# Shaping a nanobody against a bacterial MEKHLA domain protein

The target is a bacterial MEKHLA domain-containing protein, possibly just one domain of it. The binding site combines a helix near its N-terminus with part of a later helix and neighboring strands and loops.

Target sequence: MPPSAPQTTLLARIDDCYRALSGHDLYCPDAIADRYHWLHAQAPYAILAHDASADPVFFYANRCALRCFKYSEDEMLALPSRLSAAPANRAERQRLLDAVAQRGIADGYSGQRVDKQGNRFVIHDGEVWQLGFGSSAGWGQAALFWPSPRHTVVLA

Starting nanobody (VHH): EVQLLESGGGLVQPGGSLRLSCAASGRDASKYSMGWFRQAPGKGREFVATIRASGGSTYYGDSVKGRFTISRDNSKNTAYLQMNSLRAEDTAVYYCAAIPPNIANVNFEALYFYWGQGTQVTVSS

Modelled complex:
Amino acid sequence: MPPSAPQTTLLARIDDCYRALSGHDLYCPDAIADRYHWLHAQAPYAILAHDASADPVFFYANRCALRCFKYSEDEMLALPSRLSAAPANRAERQRLLDAVAQRGIADGYSGQRVDKQGNRFVIHDGEVWQLGFGSSAGWGQAALFWPSPRHTVVLA
Amino acid sequence: EVQLLESGGGLVQPGGSLRLSCAASGRDASKYSMGWFRQAPGKGREFVATIRASGGSTYYGDSVKGRFTISRDNSKNTAYLQMNSLRAEDTAVYYCAAIPPNIANVNFEALYFYWGQGTQVTVSS
């Protein structure tokens, strides 16, 4: 399903934050004419973001994320992010928090998440980045992950 | 892009009323939820009210609940803020703002992508 105009604007801002912190855009094959349609509807990896409130709620999820978590779009965009988490390795969590605090972005993450039915699933090659890092107007945190190890995915 | 133009600000006595208007224009303007923030001198912006693009659900900041009413005329892409029982502490610049329609936390300023220029409301005897 194609993204709405507001979703496209939102995804473009998420991508801008990623480029500012990582030095490159979110992966999309060069042959793709409509980058944000691909990232939203066709990408083989999940993209999601939540707000910066005290109890963050998701405000963006691409199709891959919805499939992994088994929520409808309306359900996911009303979901507190804490309800998608599995119990975390505390040392791994602290490493990610430190990297994000220092550089605004962390990668090399794998772990578990919880879908709508309460079932756990493994995420691979995860990255997390701040939205508005270095600004007093920080507006959230985004993440991406691969539902299968990235080296096993055939890319165009 | 969405452009927002506020009107209706002015000087009013305590206990009085004002109605603010915000006209939205631009491609896809009707798809955005619309709201109001205010900024008193020397203070940060404070959430006032938001109305959703569809369904018409309304949300209010605690300091204005019961006194202010937000409404929307979708045929004109215009949001209205009816301000009753005005107090001195309501003195501020009021900004219209637009937020993507699927964002649950409508009181979070940083998620409003489009902003008007502001209109002054002064409550003074």
């Amino acid at each position: 399903m194609p993204p709405s105009a507001p979703q496209t604007t939102l995804l473009a801002r998420i991508d801008d934050c990623y480029r500012a912190l990582s030095g490159h855009d979110l992966y999309c094959p060069d042959a793709i004419a409509d980058r944000y349609h691909w990232l939203h509807a066709q990408a083989p990896y999940a993209i999601l973001a939540h707000d910066a409130s005290a109890d963050p709620v998701f405000f963006y999820a691409n199709r891959c994320a919805l499939r992994c978590f088994k929520y409808s779009e309306d359900e996911m965009l009303a979901l507190p992010s804490r309800l998608s988490a599995a119990p975390a390795n505390r040392a791994e969590r602290q490493r990610l928090l430190d990297a994000v605090a220092q550089r605004g972005i962390a990668d090399g993450y794998s772990g578990q998440r919880v879908d709508k039915q309460g079932n756990r699933f493994v995420i691979h090659d995860g990255e997390v980045w701040q939205l508005g890092f270095g600004s007093s107007a920080g507006w959230g945190q985004a993440a991406l992950f691969w539902p299968s190890p990235r080296h096993t995915v055939v890319l165009a | 892009e969405v452009q927002l133009l506020e009107s209706g600000g002015g000087l009013v006595q305590p206990g009085g009323s004002l109605r603010l208007s915000c006209a939205a224009s631009g491609r896809d303007a009707s798809k955005y939820s619309m709201g109001w923030f205010r900024q008193a001198p020397g203070k940060g912006r404070e959430f006032v009210a938001t109305i959703r693009a569809s369904g018409g659900s309304t949300y209010y900041g605690d300091s204005v609940k019961g006194r202010f009413t937000i409404s929307r005329d979708n045929s004109k892409n215009t949001a209205y803020l009816q301000m009753n029982s005005l107090r001195a502490e309501d003195t501020a610049v009021y900004y219209c703002a637009a937020i993507p329609p699927n964002i649950a936390n409508v009181n979070f300023e940083a998620l409003y992508f489009y902003w008007g220029q502001g209109t002054q409301v002064t409550v003074s005897s």

Residues are numbered sequentially along each chain, without an antibody numbering scheme. All structures and binding effects here are computed predictions, not experimental findings.

At the start, the binder's CDR1 loop rests on target Ala5 and Pro6. CDR3 covers the rest of the site, including the target's hydrophobic Leu10, Phe59 and Trp139 and its polar Asp51 and Ser53.

## Round 1: K31E

With K31E in CDR1, predicted affinity improves over the starting design. Glutamate lies against target Pro6 just as lysine did, and binder Phe108 gains a contact with target Asp51. The reversed charge has no evident partner, so the contacts leave the gain largely unexplained. K31E is carried forward.

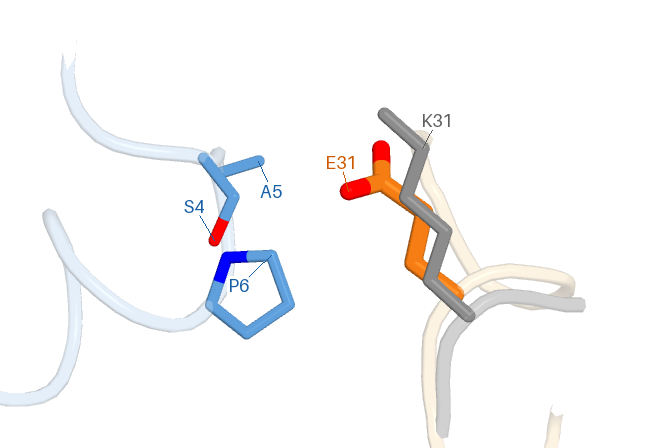
K31E near target Ser4, Ala5 and Pro6, with the old side chain in gray, the new one in orange and target residues in blue. Dashes in these pictures mark polar contacts in a single prediction; a bond that most other predictions lack is treated as absent in the text.

## Round 2: R27L

R27L in CDR1 makes the modelled binder far less sticky than the running best. Binder Arg27 has no consistent contact with the target, yet the leucine variant cannot be placed reliably. Arginine may support the loop's shape, though the contacts cannot show this. Arg27 stays.

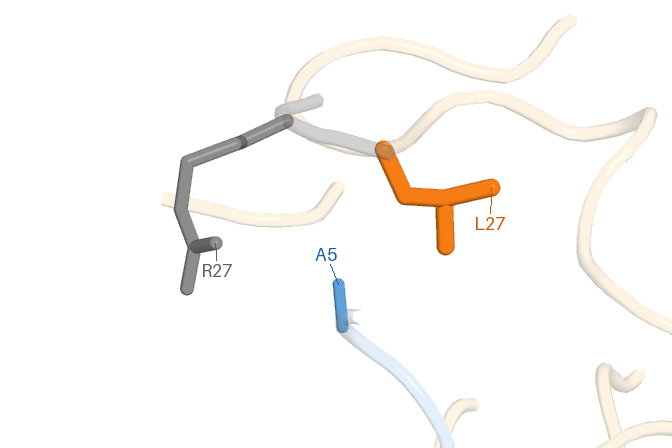
R27L shown with target Ala5.

## Round 3: A110P

The predicted interface with A110P in CDR3 is better than that of the running best. Proline keeps alanine's contact with target Trp139, while binder Ala104 settles against target Val57. Because proline restricts the backbone, it may hold the loop in a shape that suits the site. A110P joins K31E in the running best.

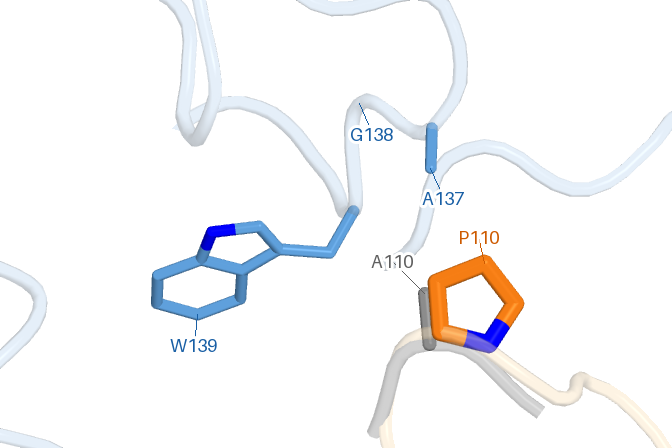
A110P beside target Ala137, Gly138 and Trp139.

## Round 4: A104K

Computed against the running best, A104K in CDR3 is negative for binding. Alanine sits against target Val57, whereas lysine only grazes target Asp74, Leu77 and Ala78. Binder Pro100 also loses its contact with target Leu10. The longer side chain seems to fit poorly, and it is dropped.

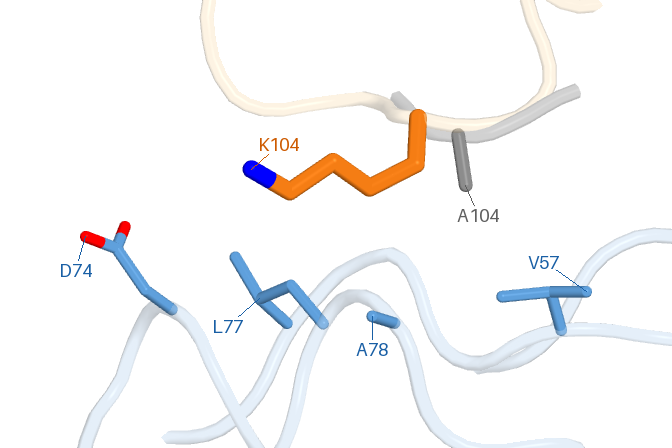
A104K with target Val57, Asp74, Leu77 and Ala78.

## Round 5: A104L

A104L alters the same position, and the binder's predicted grip loosens sharply. Leucine meets target Ala78 instead of Val57. With both a charged and a hydrophobic replacement faring worse, size is the likely problem. Ala104 stays.

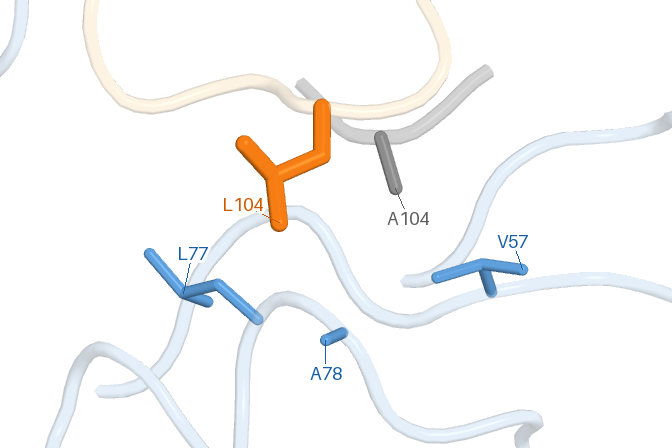
A104L with target Val57, Leu77 and Ala78.

## Round 6: Y32F and P101A

Introducing Y32F in CDR1 and P101A in CDR3 is expected to lower binding greatly. Both original residues press on target Pro6, but Phe32 has no lasting contact and Ala101 only brushes it.

The surroundings shift too. Binder Glu31 moves from target Pro6 to Ala5, which binder Asp28 leaves, and binder Ala104 loses target Val57. New contacts, including a hydrogen bond from binder Arg27 to target Thr9, do not compensate. Neither substitution can be blamed alone, and both are dropped.

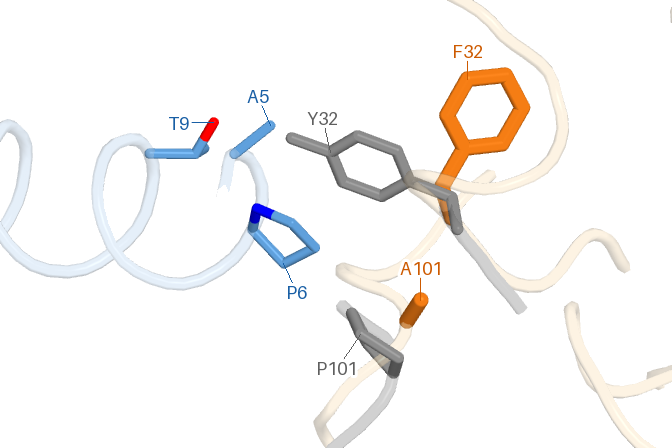
Y32F and P101A near target Ala5, Pro6 and Thr9.

## Round 7: Y32E and N105F

With Y32E in CDR1 and N105F in CDR3, computed affinity falls far below the running best. The pair removes both the ring that rests on target Pro6 and the amide that hydrogen-bonds to target Asp51 and Ser53. No reliable bound arrangement emerges, and either loss could be responsible. Neither substitution is kept.

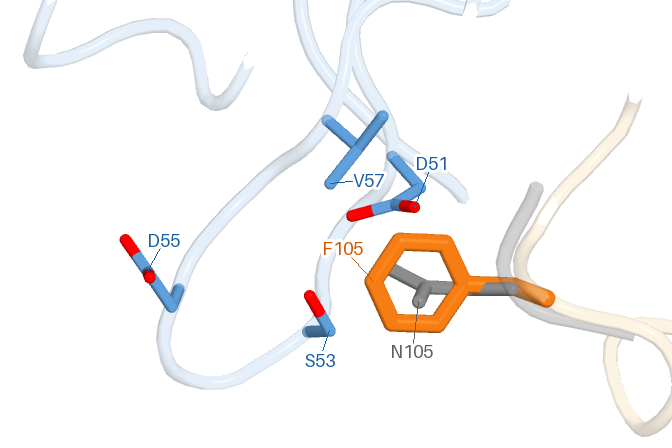
N105F with target Asp51, Ser53, Asp55 and Val57.

## Round 8: L111H

L111H in CDR3 renders the modelled binder much less sticky. Leucine spans the rings of target Phe59 and Trp139. Histidine keeps Trp139, hydrogen-bonds to its backbone and touches target Asp51, but gives up Phe59. Binder Asn105 also loses its hydrogen bonds to target Asp51 and Ser53. A polar ring here appears to disturb both the hydrophobic packing and the neighboring bonds, so Leu111 stays.

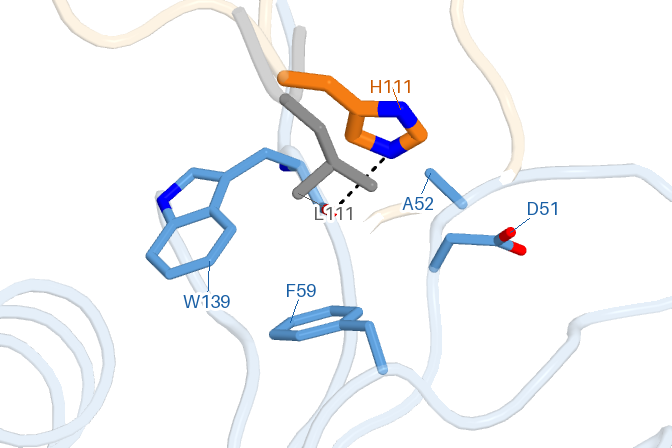
L111H among target Asp51, Ala52, Phe59 and Trp139.

## Round 9: F113M

The predicted interface with F113M in CDR3 is about as good as that of the running best. Methionine preserves phenylalanine's contacts with target Leu10 and Arg13 and adds Thr9, while binder Pro100 reaches target Pro6. An aromatic ring seems unnecessary here, but without a clear gain Phe113 stays.

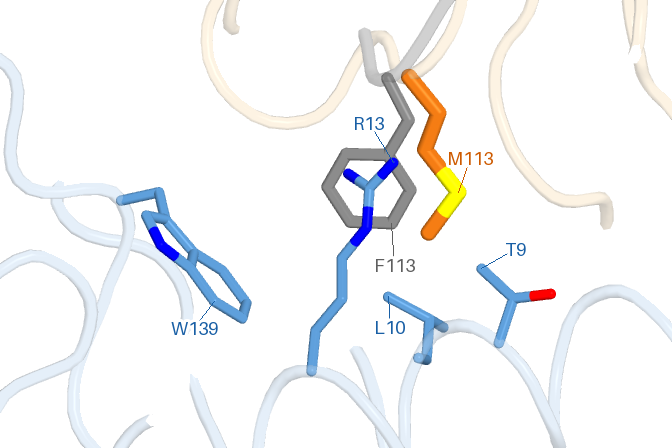
F113M with target Thr9, Leu10, Arg13 and Trp139.

## Round 10: F113Y

Computed against the running best, F113Y is roughly flat for binding. Tyrosine keeps target Arg13 and trades Leu10 for Thr9. Binder Leu111 swaps target Trp139 for Asp51, and binder Pro100 and Ala104 lose target Leu10 and Val57, respectively. The contacts do not explain why these losses cost so little. The running best is unchanged.

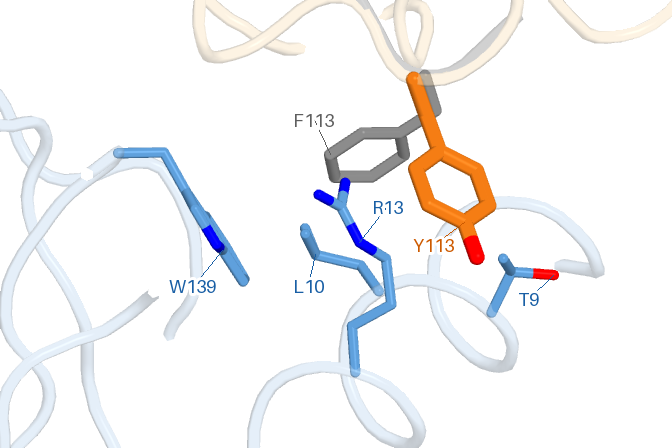
F113Y with target Thr9, Leu10, Arg13 and Trp139.

## Round 11: P101I

P101I alters CDR3, and the predicted grip becomes far looser. Proline rests on target Pro6, whereas isoleucine reaches Leu10 and Phe59. Binder Pro100 shifts from target Leu10 to Pro6, and binder Asp28 and Tyr32 come away from target Ala5 and Pro6. Although CDR3 gains contacts elsewhere, proline may be what lets both loops sit on the helix together. Pro101 stays.

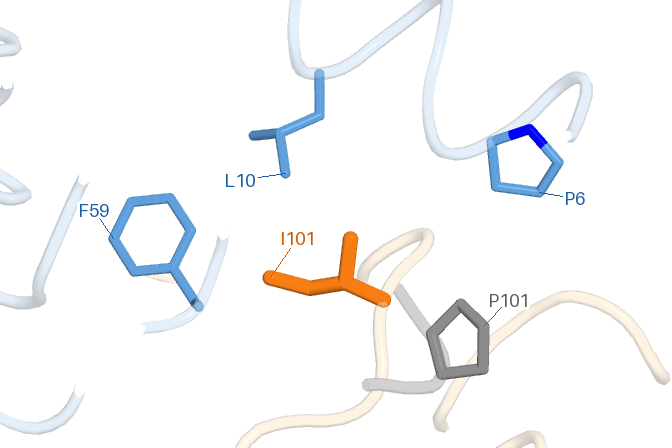
P101I near target Pro6, Leu10 and Phe59.

## Round 12: Y32R

Introducing Y32R in CDR1 is predicted to lower binding. Tyrosine lies against target Pro6, while arginine merely skims Pro6 and Thr9. Binder Asp28 also loses target Ala5, and binder Pro100 loses target Leu10. Aromatic rings often pack well on proline, and a flexible, charged chain is probably a poor substitute. Y32R is dropped.

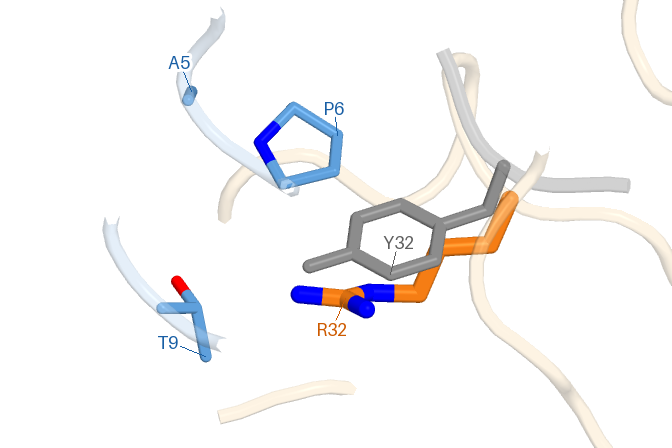
Y32R beside target Ala5, Pro6 and Thr9.

## Round 13: F113D

With F113D in CDR3, modelled affinity declines steeply relative to the running best. Aspartate forms a salt bridge with target Arg13, which also hydrogen-bonds to the backbone of binder Pro110. However, phenylalanine's packing against target Leu10 and Arg13 disappears, and binder Ala104 leaves target Val57. Since methionine and tyrosine are tolerated, uncharged bulk probably matters more here than pairing charges. Phe113 stays.

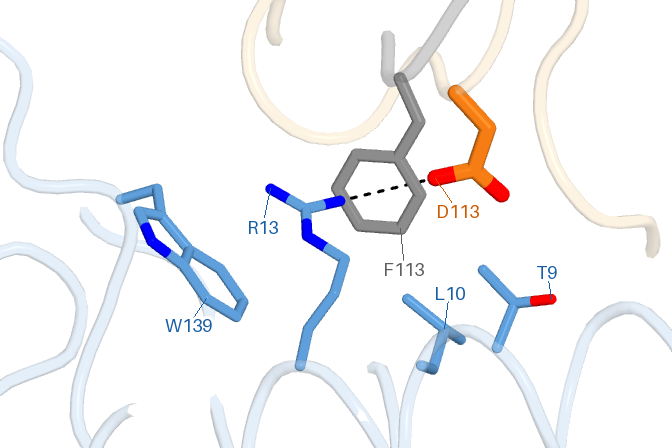
F113D with target Thr9, Leu10, Arg13 and Trp139.

## Round 14: Y32N

Y32N in CDR1 leaves the modelled binder less sticky than the running best. The small, polar asparagine loses tyrosine's contact with target Pro6 and finds no stable replacement. No other contacts change, which suggests that tyrosine's own packing is valuable. Tyr32 stays.

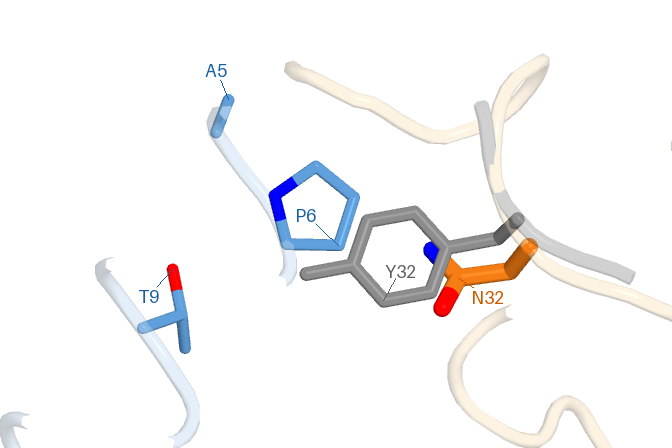
Y32N beside target Ala5, Pro6 and Thr9.

## Round 15: N102Q and I103V

With N102Q and I103V in CDR3, the predicted interface is better than that of the running best. Binder Asn102 touches only target Leu77. The longer glutamine keeps that contact, reaches target Gln7 and Leu10, and hydrogen-bonds to target Ser4. Valine rests on target Phe59 as isoleucine did.

Binder Asn105 also gains a hydrogen bond to the backbone of target Asp55, and binder Leu111 meets target Asp51. Glutamine's reach is a plausible contributor, but neither substitution is tested alone. Both are kept.

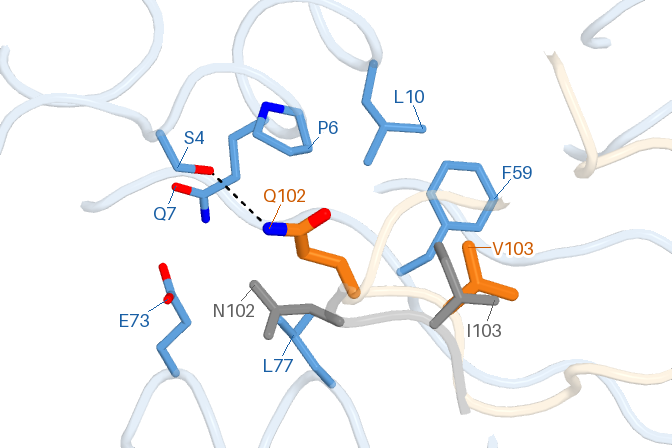
N102Q and I103V with target Ser4, Pro6, Gln7, Leu10, Phe59, Glu73 and Leu77.

## The final design

The overall best carries K31E, N102Q, I103V and A110P. It is predicted to bind far better than the start, with a confidently modelled interface.

Final sequence: EVQLLESGGGLVQPGGSLRLSCAASGRDASEYSMGWFRQAPGKGREFVATIRASGGSTYYGDSVKGRFTISRDNSKNTAYLQMNSLRAEDTAVYYCAAIPPQVANVNFEPLYFYWGQGTQVTVSS

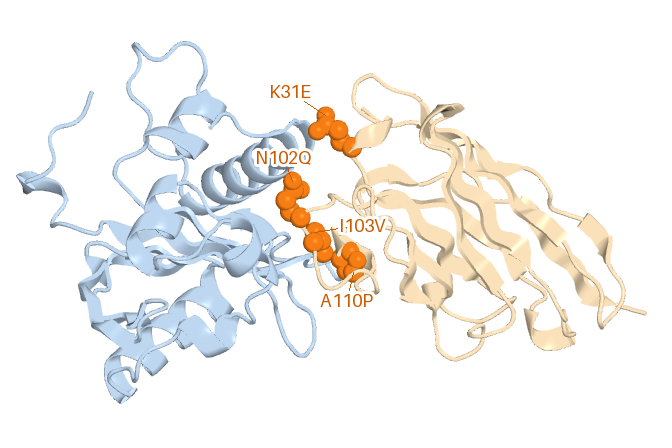
The whole final complex, with the target in pale blue, the binder in pale orange and side chains that differ from the start as orange spheres.

## What this target wants from a binder

Along the target's first helix, the predictions favor binder Tyr32 and Pro101 against Pro6, with glutamate preferred to lysine at binder position 31. Binder position 113 suits a large, uncharged side chain beside target Arg13. Binder Gln102 and Val103 are favored as a pair, linking that helix to target Leu77 and Phe59.

Across the strands and loops, the models favor a small binder Ala104 at target Val57, and binder Phe108, Pro110 and Leu111 as hydrophobic cover for target Trp139, with the leucine also reaching target Phe59. Binder Asn105 supplies hydrogen bonds to target Asp51, Ser53 and the Asp55 backbone, though its contribution is never isolated.

In the binder, the predictions argue against bulk at 104, histidine at 111, aspartate at 113 and replacing the rings at 32 and 101. They also urge caution with Arg27, despite its lack of steady contact. At this site, a new hydrogen bond or salt bridge is not expected to make up for lost hydrophobic packing.